Engineer: The target is serine/threonine/tyrosine-protein kinase HT1-like from Homarus americanus.

Target sequence: MACRKTENFQDWVCELLPEDVTDLLQDGAEILGEGAHAIAFLVKWGNDVAVLKKAVSPSAKKFFKDEAAKMYALDGAGGIPKVLGYCPKPPAILQSFRGKLTLNHLLSEDNLICQYDLIQLGLLLGEKILEMNTKGLAHNDIKEDNIMIQGPSSRPEVSLIDLGLACEIGKSCKVSADCLHEDFPWMAPEVCRGFRTTKNSDTYSFGFVLMELIKEAPGDHPEVTKLAKKAMTKRRTDRPSLPHLLREFREIIS

Starting minibinder sequence: GDVDVTAREDDDNTYTLDIEYHKPDRDRDVLILGITIRIRFERDPDDPSNWIAQYTIFTKERRGGKLRESRSLVQMTVTEEEKEEIIREFLAL

The two are predicted to dock like this:
Amino acid sequence: MACRKTENFQDWVCELLPEDVTDLLQDGAEILGEGAHAIAFLVKWGNDVAVLKKAVSPSAKKFFKDEAAKMYALDGAGGIPKVLGYCPKPPAILQSFRGKLTLNHLLSEDNLICQYDLIQLGLLLGEKILEMNTKGLAHNDIKEDNIMIQGPSSRPEVSLIDLGLACEIGKSCKVSADCLHEDFPWMAPEVCRGFRTTKNSDTYSFGFVLMELIKEAPGDHPEVTKLAKKAMTKRRTDRPSLPHLLREFREIIS
Amino acid sequence: GDVDVTAREDDDNTYTLDIEYHKPDRDRDVLILGITIRIRFERDPDDPSNWIAQYTIFTKERRGGKLRESRSLVQMTVTEEEKEEIIREFLAL
């Protein structure tokens, strides 16, 4: 396997040759999932595992290139998988493994729910969003399906995935008029309307997911509920900043 | 038979692809029953040499005997050439 500087990145990213992709797939690859643009495989990588995302068609080239560039720039911020290698043809990304369990799956099973401190997961989620936003990117699609949980339930690791709507903070996310908020309730209103995104756009989605965690958590959490509602302030200029909300959150649960 | 693709050109500024993947149930634990993708291309009014490609993806799956539907959205700006390449590749399915 050869590592080469690519035109798409400021630092060296390991370029995978087509035969490297083939070799990874032939060495006991397990299908993790299928999406519109890609099939994700769990592959052997050194003494560990990695994820190989392979494009389903050459037309996904631009999407893969853009996603790999964003992942590389984040360099693990937000728990976003790190780019380990990139193949331009066929389009493929080799990335670090962030677990198999989504928050969506976790919340759908009582035997998993009871293993976690869901309020603490909410704080961890907020901290990961802040990591990404501090790097200058808004995710714009924070929902239970795009949150991975791994590690022991007593010390879980939270990771964001799927940069399909991610963009530089301050640029508009051009989401079409067909995107009704009722169909995408986790999205900030300004994202649904294609207005310029801000750090606060992901704060809205944080509040939405936090409310879902509260609903499943044992006991009453009125102070965390109030915090989640503040995060979901519809008018972005009235919405508190994520760092402010996280300081308040830490005070509540200390 | 595994895939149906239909195309519609609404006007000079809008083109829509609907792609439906039909898969039989093969995996008892998690099964993708179907994937529907709508790709809508709208000419960028601020730069008519470019298009905004929006993918709306609906997935039906079965997990533990329960049907689940999920919905996602991906969007990017593409050139005329990239749009034509995408259309050509999906129409060849």

Analyst: All structures and outcomes here come from computation, not from experimental measurement.

Engineer: The first step makes the binder edits D46L and R68L. What happens?

Analyst: The ranking hardly moves, so the start remains the template, the best design so far. Leucines replace charged residues in a loop and in strand 6, but neither version has a reliable placement on the target, leaving no contacts to compare.

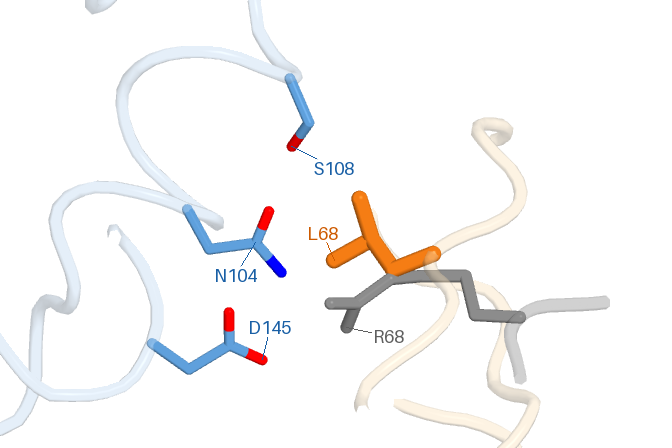
Binder edit R68L, with the old side chain in gray, the new one in orange, and target residues N104, S108 and D145 in blue. Here and below, any dashes link polar atoms that lie close in one sampled model; the text counts only contacts that most of the models share.

Engineer: What about Y55E, in strand 5?

Analyst: It ranks far higher and becomes the template. The binder now takes a well-defined position, with its E55 hydrogen bonding to target H37 and S59. A flexible hydrogen-bond acceptor probably suits this polar spot better than a bulky aromatic ring.

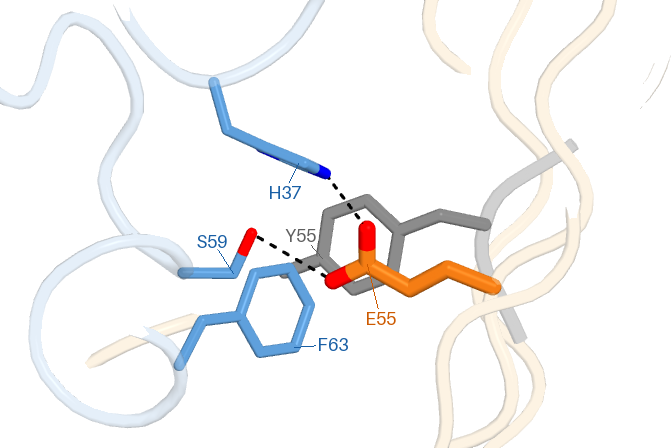
Binder edit Y55E with target H37, S59 and F63.

Engineer: And V74Q, in strand 6?

Analyst: It ranks about level, so V74 stays. The valine rests against target F63, while glutamine keeps that contact and also reaches target G164. The position appears to tolerate a longer, polar side chain without profiting from it.

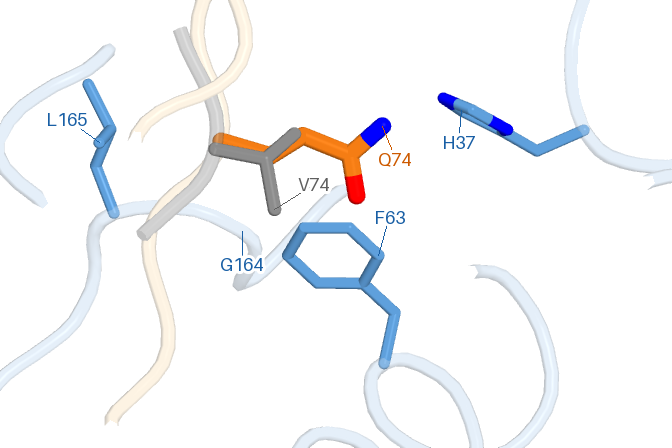
Binder edit V74Q with target H37, F63, G164 and L165.

Engineer: How does L93W fare, at the binder's C-terminus?

Analyst: The design ranks higher, and W93 is carried forward. Leucine has no consistent partner, whereas tryptophan lies against target S57 and P58. Aromatic rings often pack well on proline, which may explain the gain. Elsewhere, binder K23 gains a salt bridge to target E34, and binder I57 meets target H37.

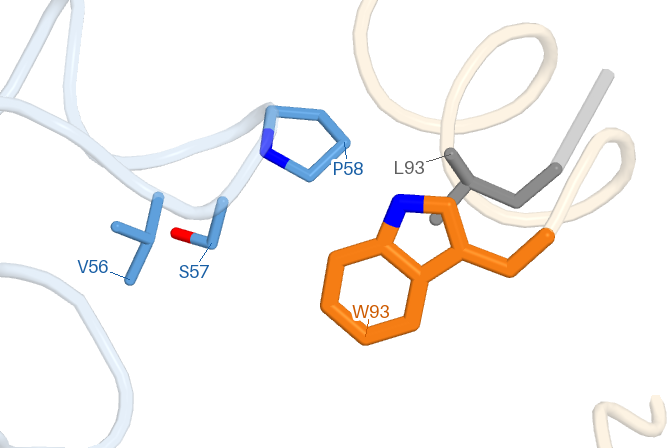
Binder edit L93W with target V56, S57 and P58.

Engineer: What comes of K23Y in a loop together with Q75W in strand 6?

Analyst: That pair ranks lower and is dropped. Binder K23 pairs with target E34 and hydrogen bonds to the target's G35 backbone, but tyrosine makes no lasting contact. Binder W75 keeps glutamine's backbone bond to target G164. It trades hydrogen bonds to the target's K174 and S176 backbone for one to C173, and packs against target L165, C173 and K174. Either the lost charge or the added bulk could be responsible.

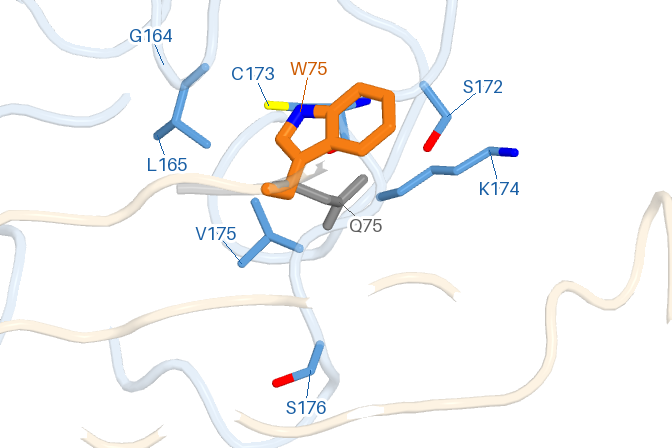
Binder edit Q75W with target G164, L165, C173, K174 and S176.

Engineer: What does F90M do, in the binder's helix?

Analyst: It ranks far lower, so the template keeps F90. Phenylalanine covers target S57 and P58, while methionine reaches only P58. Binder I86 also loses target S59, and binder I57 loses target H37. The rigid ring may help seat the helix, though these modest changes do not fully explain so large a fall.

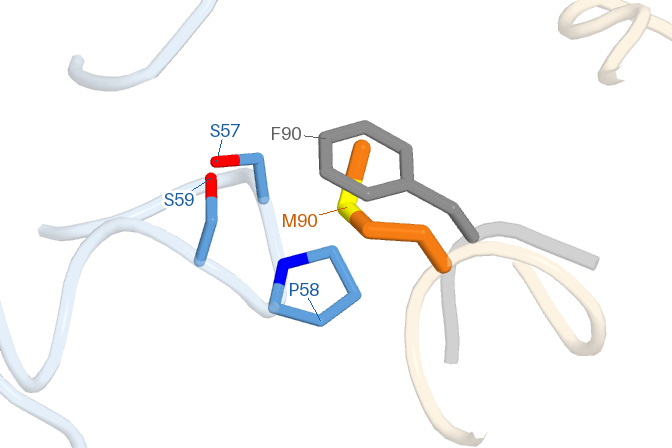
Binder edit F90M with target S57, P58 and S59.

Engineer: And I86Y, a turn away on that helix?

Analyst: This ranks far lower and is discarded. Binder I86 sits against target S59, but with tyrosine the binder can no longer be placed with confidence. The larger ring plausibly does not fit between helix and target.

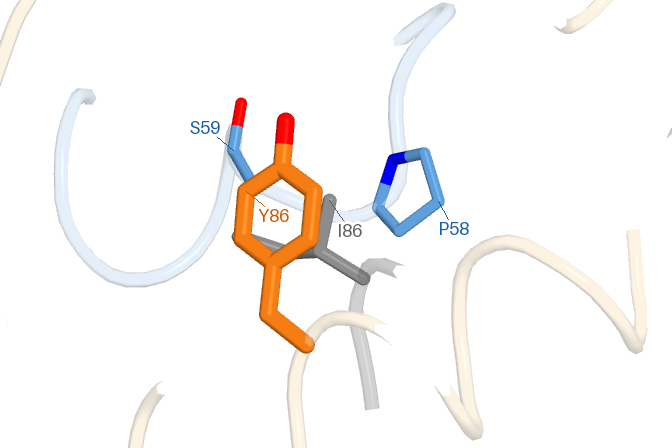
Binder edit I86Y with target P58 and S59.

Engineer: How about D27V, in strand 3?

Analyst: The rank is essentially unchanged, and the template stays. Aspartate only grazes target L32, whereas valine packs against target I31, G33 and E34. However, binder K23 loses its salt bridge to target E34, and binder D25 brings a like charge near that glutamate. The gains and losses may cancel.

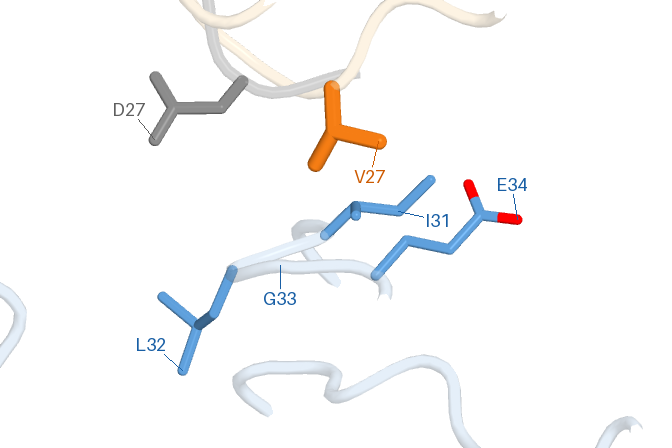
Binder edit D27V with target I31, L32, G33 and E34.

Engineer: What happens with K23A plus T56K, the latter in strand 5?

Analyst: They rank about even with the template, and neither is kept. Alanine gives up the lysine's salt bridge and backbone hydrogen bond, merely brushing target E34. Binder position 56 exchanges packing against target F184 for a hydrogen bond to the backbone of target D178. Binder K23 therefore looks dispensable, unless the other edit compensates.

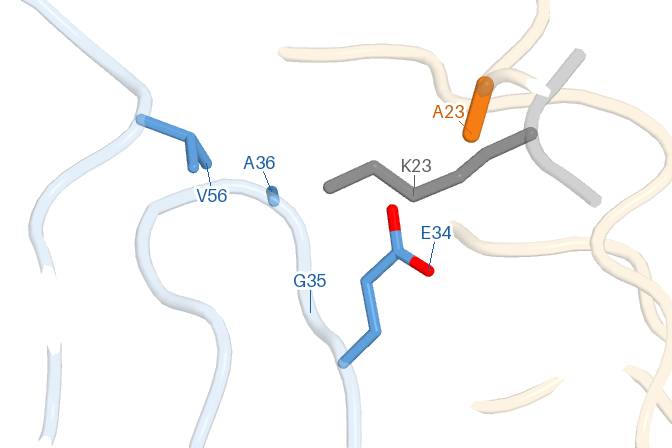
Binder edit K23A with target E34, G35, A36 and V56.

Engineer: And I57Q with R63Q, both in strand 5?

Analyst: Together they rank lower, so both are set aside. Binder I57 touches target A36 and H37, while glutamine stays on A36 and bonds to its backbone but loses H37. Binder R63 leans on target H105, a contact its replacement lacks. Lost packing is a likely cause, but the step does not show which edit matters more.

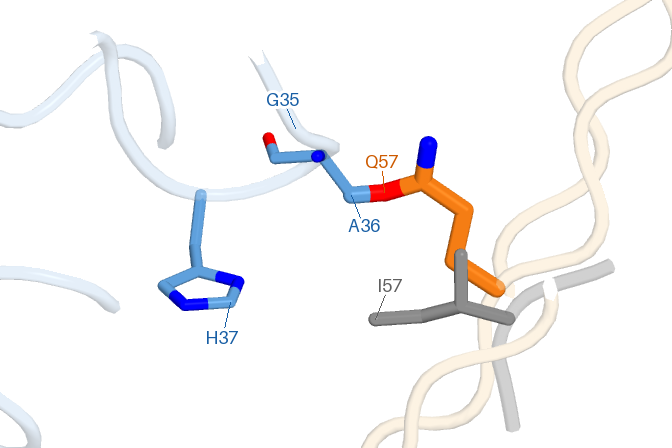
Binder edit I57Q with target G35, A36 and H37.

Engineer: What does D25R do, in strand 3?

Analyst: It makes no real difference to the ranking and is not retained. Aspartate has no stable contact, while arginine forms a salt bridge with target E34 and a hydrogen bond to the backbone of target G35. Binder K23 loses its own bridge to that glutamate, so one positive residue seems simply to replace another.

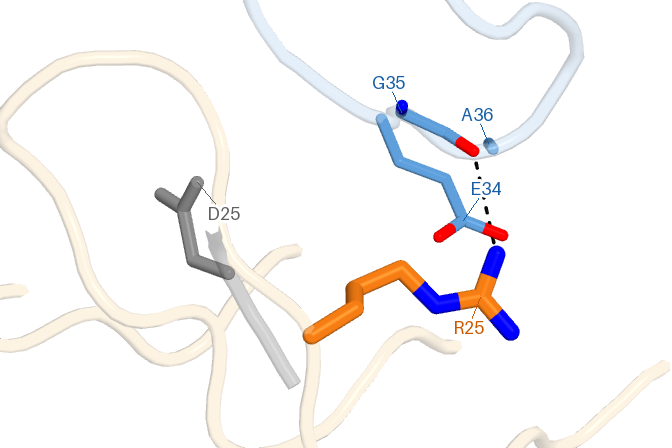
Binder edit D25R with target E34, G35 and A36.

Engineer: How do R68T and I86Q fare together?

Analyst: They rank far lower, leaving the template as it is. Binder R68 only skims target N104, and binder I86 packs against target S59. After the edits, no dependable arrangement of the complex emerges. The resemblance to I86Y points toward the loss of isoleucine, although R68T may contribute.

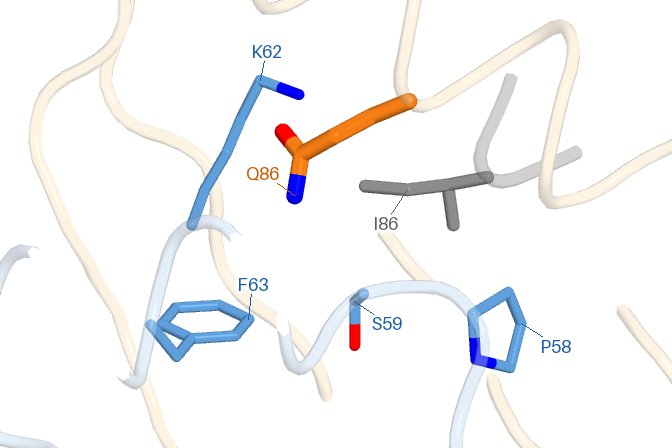
Binder edit I86Q with target P58, S59, K62 and F63.

Engineer: What about I35R in strand 4, combined with Q75V?

Analyst: The combination ranks higher and becomes the template. Binder I35 scarcely reaches target A36, whereas arginine lies along target G35 and A36 and hydrogen bonds to the backbone of target E34. Binder V75 keeps the backbone bond to target G164, replacing glutamine's side-chain hydrogen bonds with packing against target L165, K174 and V175. Binder D44 and D46 also gain salt bridges to target K174. Valine's compact, strand-favoring shape may suit this largely nonpolar patch, but neither edit can be credited alone.

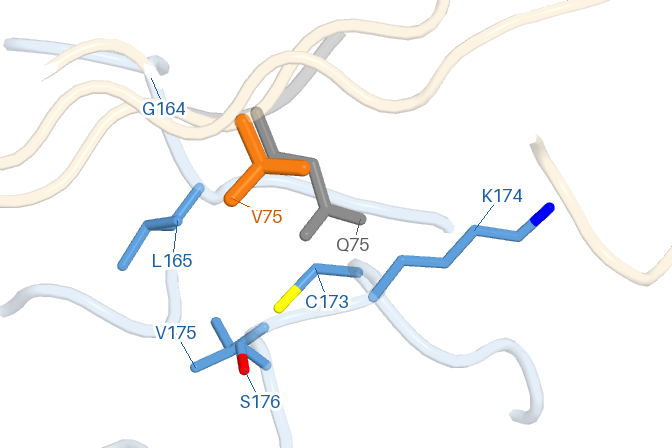
Binder edit Q75V with target G164, L165, K174, V175 and S176.

Engineer: And D25R together with D27V, on this template?

Analyst: The result ranks higher, and both are kept. Binder D25 sits near the like charge of target E34, and arginine turns that into a salt bridge. Binder D27 has no regular partner, while valine rests on target G33. Binder R35 and I32 also gain a salt bridge and packing, respectively, with target E34. Each edit is neutral alone on the earlier template, so the benefit may come from their pairing, the changed background, or both.

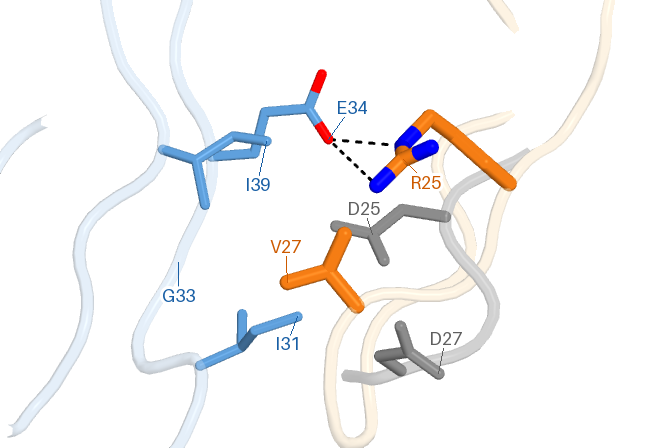
Binder edits D27V and D25R with target I31, G33, E34 and I39.

Engineer: Which design is best overall?

Analyst: The one carrying D25R, D27V, I35R, Y55E, Q75V and L93W. It ranks far higher than the start and has a confidently predicted interface.

Final sequence: GDVDVTAREDDDNTYTLDIEYHKPRRVRDVLILGRTIRIRFERDPDDPSNWIAQETIFTKERRGGKLRESRSLVVMTVTEEEKEEIIREFLAW

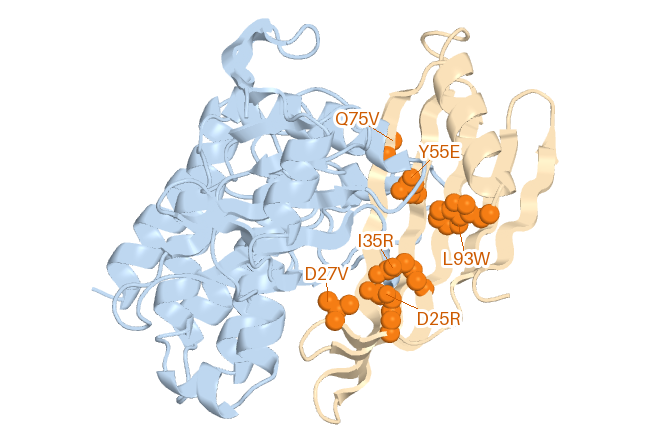
The whole final complex, with the target in pale blue, the binder in pale orange, and side chains that differ from the start as orange spheres.

Engineer: So what does this target want from a binder?

Analyst: The predictions most clearly favor glutamate at binder position 55, hydrogen bonding to target H37 and S59, and nonpolar packing over target S57 to S59. That packing comes from isoleucine at binder position 86, phenylalanine at 90 and tryptophan at 93.

With support only from paired edits, they also favor arginines at binder positions 25 and 35 around target E34, valine at 27 against target G33, and valine at 75 against target L165, K174 and V175, with its backbone bonded to target G164.

They argue against tyrosine at binder positions 55 and 86 and methionine at 90. The pairs R68T with I86Q, I57Q with R63Q, and K23Y with Q75W are also best avoided. A new contact that merely displaces an existing one is predicted to bring little.